Engineer: The target is a DUF4404 domain-containing protein from Pirellulaceae.

Target sequence: MEDKLSELRQTLQELQKELRDVDQLDDETRGRLEGVMESINDALHREDTAALAHPSLRETLEERSSHLEDTSYPSLTRVLNNLADILGNSGL

Starting antibody Fv: VH: QVQLVQSGAEVKKPGASVKVSCKAFGYIFTSDYIHWVRQAPGQGLEWVGWINLNSGRTNYAQKFQGRVTMTRDTSISTAYMELSRLRSDDTAVYYCARLRFLGTAFDIWGQGTMVTVSS VL: DIQMTQSPSSVSASVGDRVTIACRASESINDELNWYQQRPGKAPQLLIYAADKLQSGVPSRFSGSGSGTDFTLTINSLQPEDFATYYCQQFLLYYSTFGGGTKLEIK

Structure prediction before any mutation:
């Protein structure tokens, strides 16, 4: 559990760094990723594993990753997929 | 040119509420966060929470959960922090501070609002 | 919550001295560490962000270093206006914790 939460925090840090490297990000993607990051951080801070397990977080990350598949942001896409995989793993 | 201007000092009795405003000038308000930080007399800085100016979403430090409400009015570029059920140990200067989208630090601070809670 | 331990709590120094202030995080925060200066009666002002990046308009006598858990702020050749209180801040993914502060006083 604690190792999974630590991995989640580290992956969120990587997401934030990847987002800083993006010159142009459409407003919908920015808003949805912003919302997911805020929700995951809140749940981590409260140690609310039920909130982390809510499928909307993983589904949003997967949908936005698919949306970005045709763009020039492969590093961002990989981090989104990794984050979605961490949220989908049992044991959170 | 860019600045945050806060409402004036408040004196309140225990059990009351206070609402502090933070108005932005010289800057488009909707892409950033406003964080609130307080400082009791002679003490250090204590983070209270944030509001996302675009979405209106908020997050509060656990200590303040249930007593603080943060709102904003984008039409007048103003953020608000309301603290209820005031106690004497809520006496502090309350600062608003800007976090740019994807920023990591508070680059612009309001001048502070002194809130005094006394009987 | 991540605990931020600042040391020393106060330091006395003379104009022209070199001062180093330390900040330790209870767990790794990579480079997500900021330094603020607060002069008496004033709001804090950002000095250093991302551990070692100097905010625009801040004199080059200020520098930051460190990563992971151990960070330092160094002030070279102290000036009269540098006598203030300094705070470190971890800011990890929209959550913030401040160190207890270091008061820099004239000797």
């Amino acid at each position: 559990m604690e190792d999974k939460l630590s991995e989640l925090r580290q992956t969120l840090q990587e997401l934030q760094k990847e987002l800083r490297d993006v010159d142009q990000l459409d407003d919908e993607t920015r808003g949805r990723l912003e919302g997911v990051m805020e929700s995951i951080n809140d749940a981590l801070h409260r140690e609310d594993t039920a909130a982390l397990a809510h499928p909307s977080l993983r589904e949003t990350l997967e949908e936005r990753s698919s949306h970005l598949e045709d763009t020039s942001y492969p590093s961002l896409t990989r981090v989104l997929n990794n984050l979605a995989d961490i949220l989908g793993n049992s044991g959170l | 040119q860019v600045q945050l201007v806060q409402s004036g000092a408040e004196v309140k009795k225990p059990g009351a509420s206070v609402k502090v405003s933070c108005k932005a000038f010289g800057y488009i308000f909707t892409s950033d966060y406003i964080h609130w930080v307080r400082q009791a007399p002679g003490q250090g800085l204590e983070w209270v929470g944030w509001i996302n100016l675009n979405s209106g979403r908020t997050n509060y430090a656990q200590k303040f959960q249930g007593r603080v409400t943060m709102t904003r009015d984008t039409s007048i570029s103003t953020a608000y922090m309301e603290l209820s059920r005031l106690r004497s140990d809520d006496t502090a200067v309350y600062y608003c501070a800007r976090l740019r989208f994807l920023g990591t630090a508070f680059d612009i601070w309001g001048q502070g609002t002194m809130v005094t809670v006394s009987s | 919550d991540i605990q931020m331990t600042q040391s020393p709590s106060s330091v006395s120094a003379s104009v022209g001295d070199r001062v180093t202030i330390a900040c330790r995080a209870s767990e790794s925060i990579n480079d997500e560490l900021n330094w603020y200066q607060q002069r008496p009666g004033k709001a804090p002002q950002l000095l250093i962000y991302a551990a070692d990046k100097l905010q625009s308009g801040v004199p080059s006598r200020f520098s930051g270093s460190g990563s992971g858990t151990d960070f330092t702020l160094t002030i070279n050749s102290l000036q009269p206006e540098d006598f203030a209180t300094y705070y470190c801040q971890q800011f990890l993914l929209y959550y913030s914790t401040f160190g207890g502060g270091t008061k820099l006083e004239i000797k």

All structures and binding outcomes here are computed from a model's assessment of the interface, not measured.

What does H:Y33V do in CDR-H1, numbering each chain sequentially, with H: for heavy, L: for light and no prefix for the target?

Analyst: It ranks worse than the starting design, which remains the template, our running best. H:Tyr33 hydrogen-bonds to and packs against Glu34 and Glu38 on a target helix, whereas the mutant cannot be placed reliably. Valine probably lacks the reach and the hydroxyl these glutamates call for.

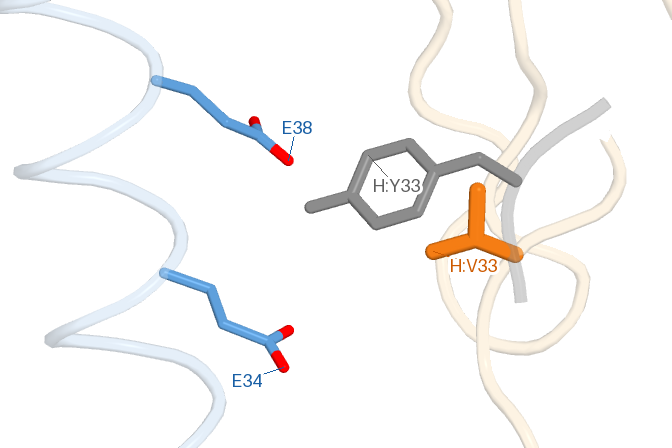
H:Y33V with Glu34 and Glu38, showing the old side chain in gray, the new in orange and target residues in blue. Here and below, any dashes link polar atoms that lie close in one sampled model; a bond that most other predictions lack is treated as absent in the text.

Engineer: What about H:R57N, in CDR-H2?

Analyst: The calculation disfavors it. H:Arg57 forms a salt bridge with Glu38, which a short, neutral asparagine cannot reproduce. That is a plausible cause, though the mutant's binding geometry is too uncertain to confirm it.

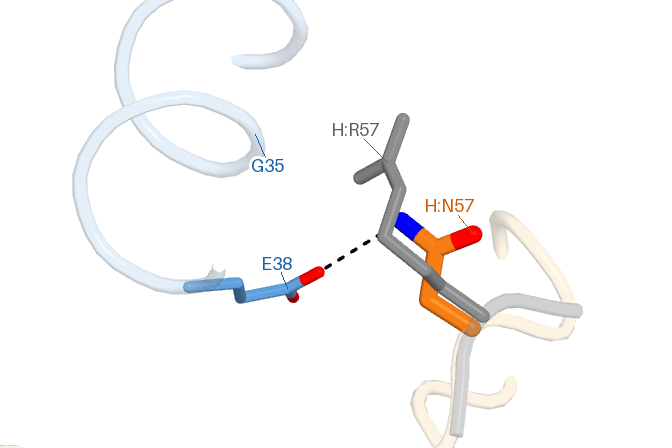
H:R57N with target Gly35 and Glu38.

Engineer: How does L:I29L fare in CDR-L1?

Analyst: It ranks about the same. Neither isoleucine nor its isomer leucine makes steady contact with the target, and the template keeps L:Ile29.

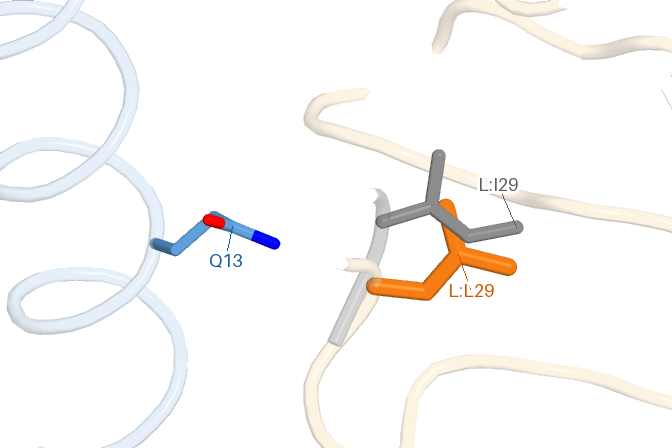
L:I29L with target Gln13.

Engineer: And L:Y94V, in CDR-L3?

Analyst: The ranking hardly moves, so tyrosine stays. L:Tyr94 rests against Met37, while valine only grazes Asn41, and neighboring L:Leu93 loses its packing against Gln13. Those losses apparently cost little in this template.

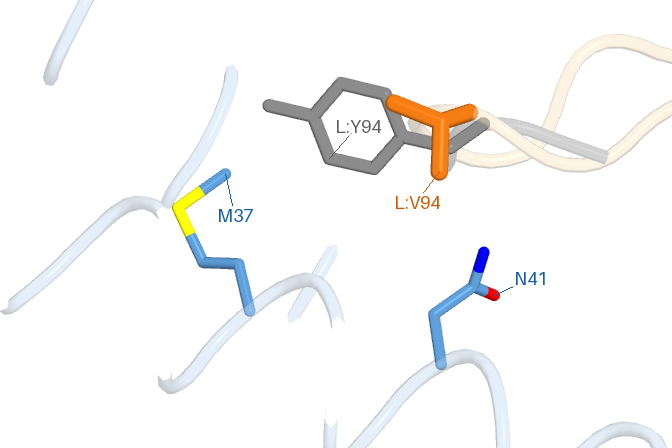
L:Y94V with target Met37 and Asn41.

Engineer: Back in CDR-H1, what happens with H:Y33R?

Analyst: This mutant ranks worse. Tyrosine's contacts with Glu34 and Glu38 give way to a complex with no dependable arrangement. Arginine might seem a natural partner for glutamates, but opposite charge appears not to replace the fit of the ring and its hydroxyl.

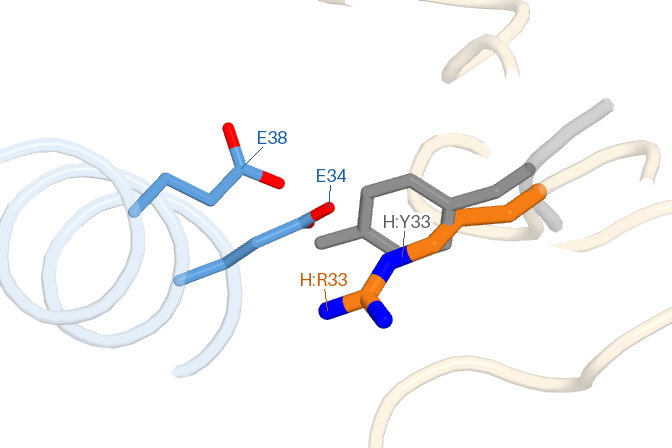
H:Y33R with target Glu34 and Glu38.

Engineer: How does H:R57Q compare with the template?

Analyst: It is disfavored. The salt bridge to Glu38 is no longer possible, and the model cannot settle on a placement. Glutamine is longer than asparagine yet also falls short, suggesting that this position needs arginine's charge, its full reach, or both.

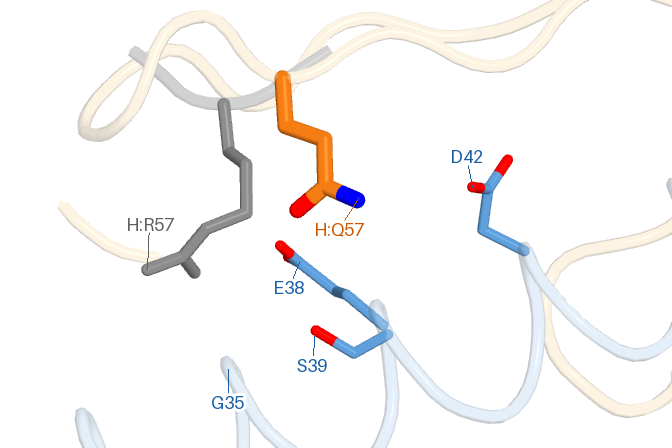
H:R57Q with target Gly35, Glu38, Ser39 and Asp42.

Engineer: What does L:I29V do?

Analyst: It ranks level with the template and is not adopted. Valine, like isoleucine, has no lasting target contact, so the position seems tolerant of modest aliphatic changes.

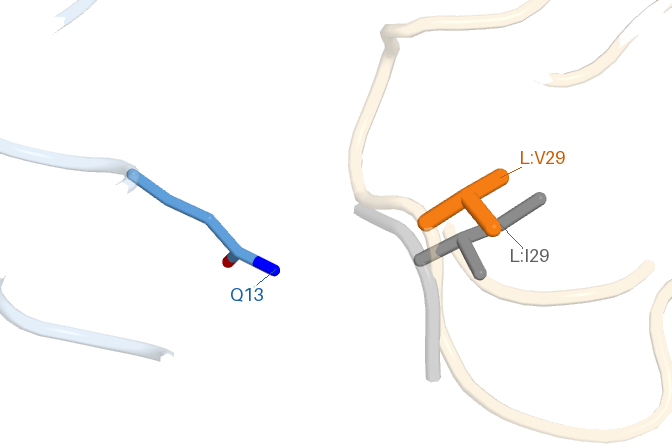
L:I29V with target Gln13.

Engineer: What about H:F101L, in CDR-H3?

Analyst: The calculation has no clear preference, so H:Phe101 stays. Its ring lies against Arg30 and Glu34, while leucine keeps only Arg30. H:Asn52 loses its hydrogen bond to Glu34, and L:Leu93 its packing against Asn41. New packing may compensate: H:Arg57 against Glu38, H:Leu102 against Arg30 and H:Thr104 against Gln16.

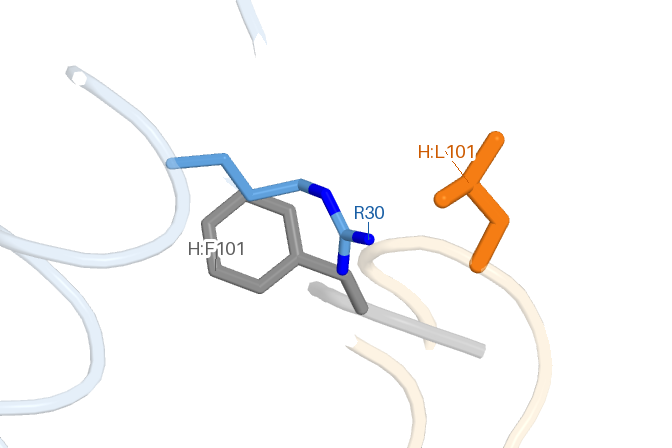
H:F101L with target Arg30, the old binder overlaid on the new pose.

Engineer: And L:L92I, in CDR-L3?

Analyst: It ranks about the same, and leucine is retained. Both isomers sit against Gln13, so this contact appears indifferent to where the side chain branches.

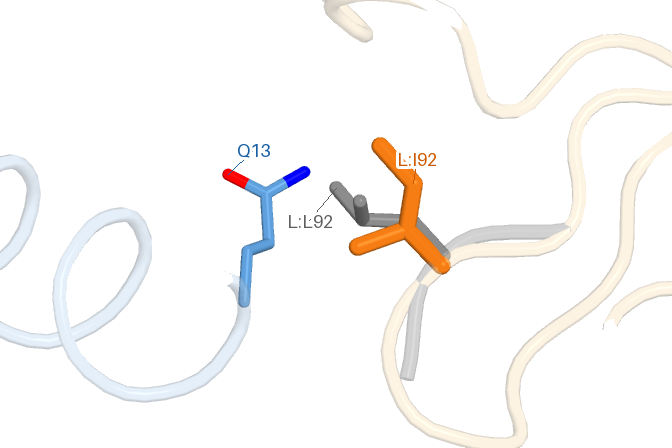
L:L92I with target Gln13.

Engineer: In the same loop, how does L:Y95P fare?

Analyst: It ranks worse. L:Tyr95 leans against His45, but the mutant yields no trustworthy complex. Proline removes the aromatic ring and constrains the backbone, and either could be responsible.

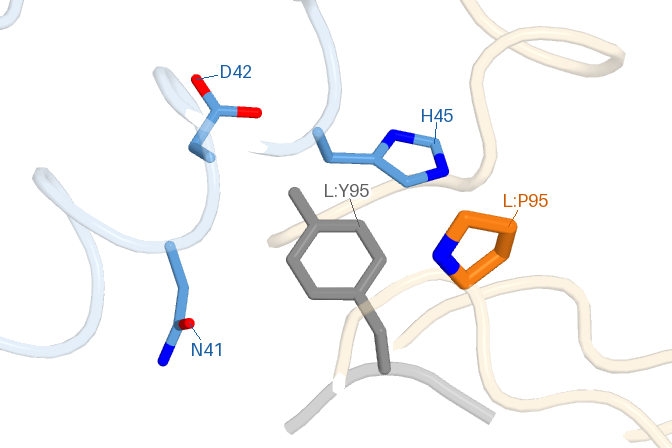
L:Y95P overlaid on the earlier design's pose, with target Asn41, Asp42 and His45.

Engineer: What comes of H:L102Q, in CDR-H3?

Analyst: The calculation favors it, and it becomes the template. Leucine simply packs against Leu19. Glutamine packs against Leu19 and Leu25 and hydrogen-bonds to the backbone of Leu19, Val22, Asp23 and Leu25. Here a target helix gives way to a loop, probably leaving backbone groups free for an amide to pair with.

Elsewhere, H:Phe101 gains packing against Leu19 and H:Thr104 against Gln16, and L:Asp31 forms a salt bridge with Arg20, although H:Tyr33 loses its hydrogen bond to Glu34.

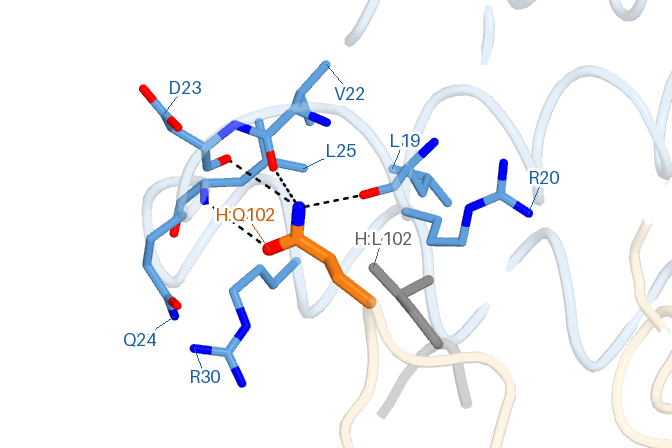
H:L102Q with target Leu19, Arg20, Val22, Asp23, Gln24, Leu25 and Arg30.

Engineer: On that template, what does L:Y94F do?

Analyst: It ranks better and is carried forward. Tyrosine packs against Met37 alone, whereas phenylalanine also meets Glu38 and Asn41, and H:Phe101 now reaches Met37. Shedding the hydroxyl may let the ring settle more snugly along the helix. Valine, tried on the earlier template, lacks the ring as well and brings no gain.

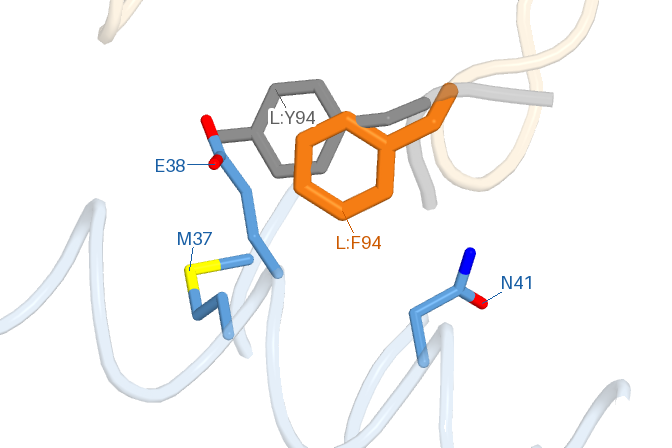
L:Y94F with target Met37, Glu38 and Asn41.

Engineer: What about H:L99R, near the base of CDR-H3?

Analyst: This mutation is favored and joins the template. Neither leucine nor arginine touches the target steadily, so direct contacts do not explain the result. H:Asn52 gains packing against Glu38 and L:Phe91 against Gln16, while H:Arg100 loses a hydrogen bond to Gln24. An indirect effect on loop shape is possible.

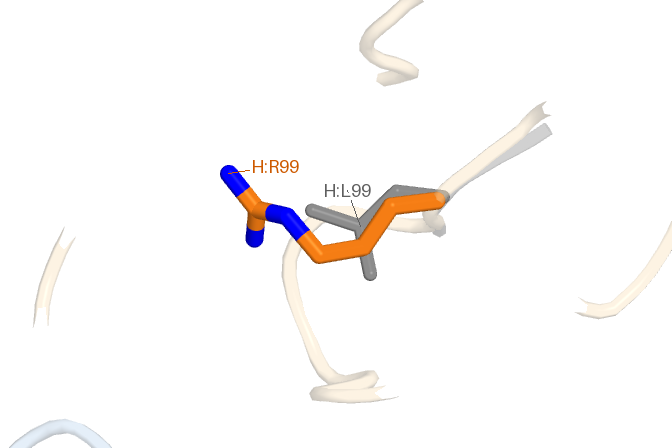
H:L99R, with no target residue near enough to draw.

Engineer: How does H:S31R fare in CDR-H1?

Analyst: The ranking is essentially unchanged, so serine stays. H:Ser31 only brushes Arg30 and Glu34. Arginine forms a salt bridge with Asp27 and packs against Arg30, but that brings positive charges together, and L:Phe91 loses its packing against Gln16. The gains and costs may cancel.

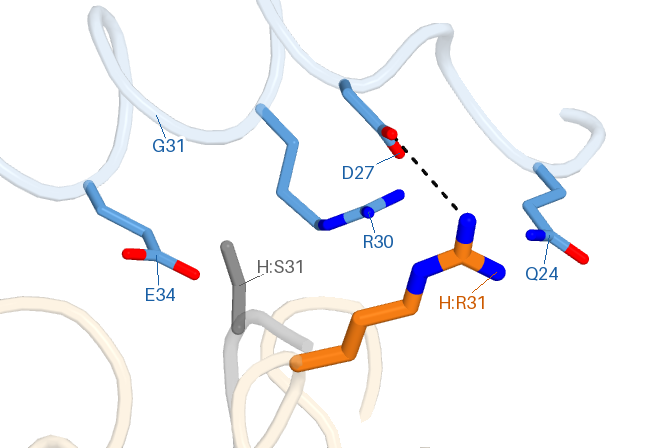
H:S31R with target Gln24, Asp27, Arg30, Gly31 and Glu34.

Engineer: And H:S31Y?

Analyst: It too ranks about the same and is not kept. In place of serine's glancing contacts, tyrosine hydrogen-bonds to the Asp27 backbone and lies against Asp27, Arg30 and Gly31. The contacts do not explain why this larger footprint earns nothing.

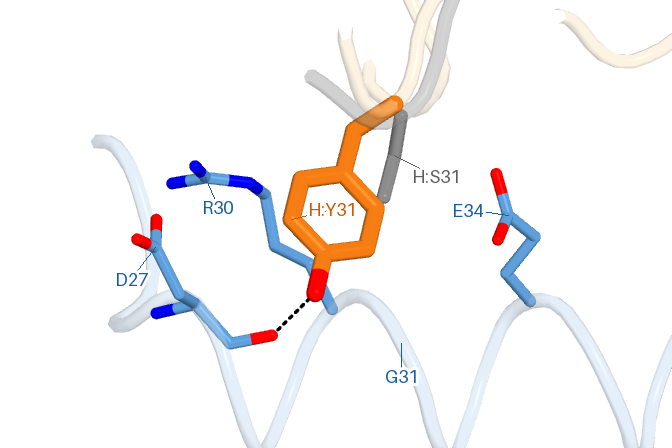
H:S31Y with target Asp27, Arg30, Gly31 and Glu34.

Engineer: What happens with H:G103K, in CDR-H3?

Analyst: The mutant ranks better and becomes the template. Glycine has no steady contact, while lysine hydrogen-bonds to the Arg20 backbone, plausibly because its long side chain can reach a carbonyl exposed at the helix end.

H:Tyr33 also regains its hydrogen bond and packing with Glu34. Against that, H:Asn52 loses its bond to Glu34 and its packing against Glu38, H:Phe101 leaves Leu19, and H:Arg100 approaches the like-charged Arg30. The benefit may therefore reflect a wider readjustment.

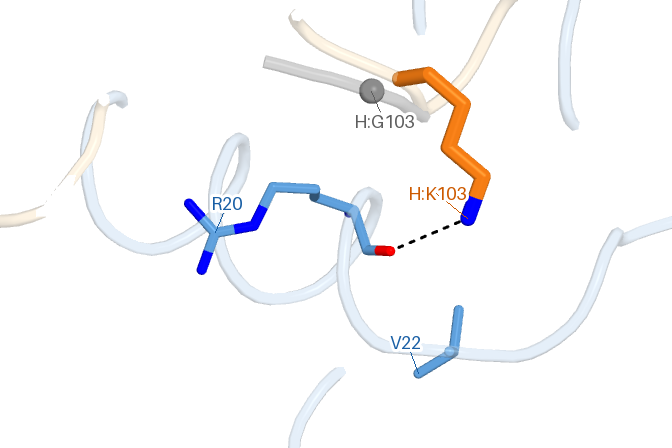
H:G103K with target Arg20 and Val22.

Engineer: What does H:Y33N do in this template?

Analyst: It ranks far worse. Asparagine keeps a hydrogen bond to Glu34 but loses tyrosine's bond to Glu38 and its packing against both glutamates. H:Phe101 also loses its backbone hydrogen bond to Arg30 and its contact with Gly31, though it recovers Leu19 and H:Arg100 is no longer close to Arg30. Together with valine and arginine, this suggests the site needs a ring and a hydrogen-bond donor combined.

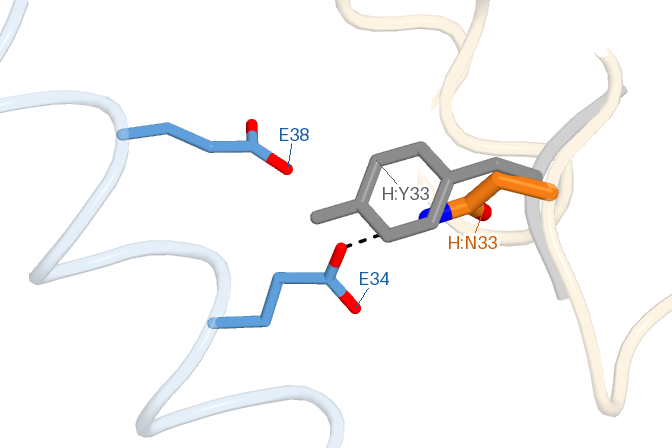
H:Y33N with target Glu34 and Glu38.

Engineer: How about L:D31S, in CDR-L1?

Analyst: The calculation rates it on a par with the template, which keeps aspartate. L:Asp31 forms salt bridges with Lys17 and Arg20, while serine makes no persistent contact. Those bridges may add little, perhaps because water competes well for the charges.

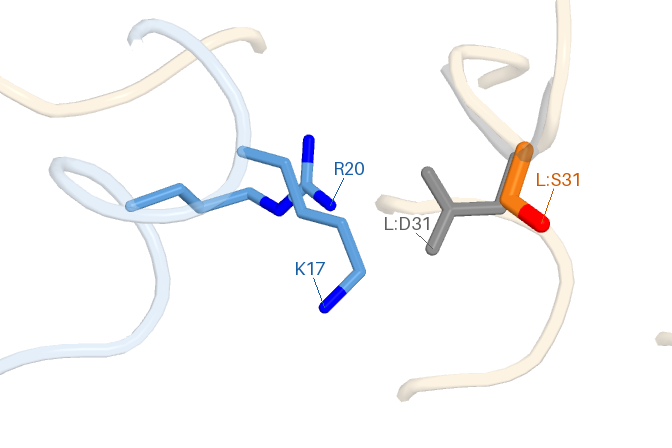
L:D31S with target Lys17 and Arg20.

Engineer: Which design comes out best overall?

Analyst: The one combining H:L99R, H:L102Q, H:G103K and L:Y94F. It ranks far better than the start, and its interface is predicted with confidence.

Its sequence is: VH: QVQLVQSGAEVKKPGASVKVSCKAFGYIFTSDYIHWVRQAPGQGLEWVGWINLNSGRTNYAQKFQGRVTMTRDTSISTAYMELSRLRSDDTAVYYCARRRFQKTAFDIWGQGTMVTVSS VL: DIQMTQSPSSVSASVGDRVTIACRASESINDELNWYQQRPGKAPQLLIYAADKLQSGVPSRFSGSGSGTDFTLTINSLQPEDFATYYCQQFLLFYSTFGGGTKLEIK

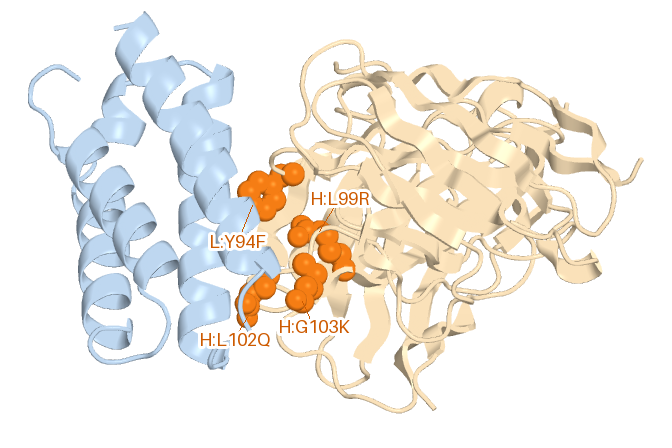
The whole final complex, with the target pale blue, the binder pale orange and side chains that differ from the start as orange spheres.

Engineer: So what does this target want from a binder?

Analyst: At the acidic helix face, the predictions favor H:Tyr33 packing against and hydrogen-bonding to Glu34 and Glu38, with the long, positive H:Arg57 bridging to Glu38 and Asp42. Alongside, they favor a plain aromatic ring, L:Phe94, against Met37, Glu38 and Asn41. Where the target turns from helix to loop, from Leu19 to Leu25, they prefer long polar side chains that bond to backbone, H:Gln102 and H:Lys103. H:Arg99 is also favored, with no direct contact to explain it.

They disfavor valine, arginine or asparagine in place of H:Tyr33, neutral amides in place of H:Arg57, and proline in place of L:Tyr95, even though that tyrosine is not among the final contacts. The mutations tried at H:Ser31, H:Phe101, L:Ile29, L:Asp31 and L:Leu92 make little difference, so an extra contact or salt bridge is not enough by itself to improve predicted binding.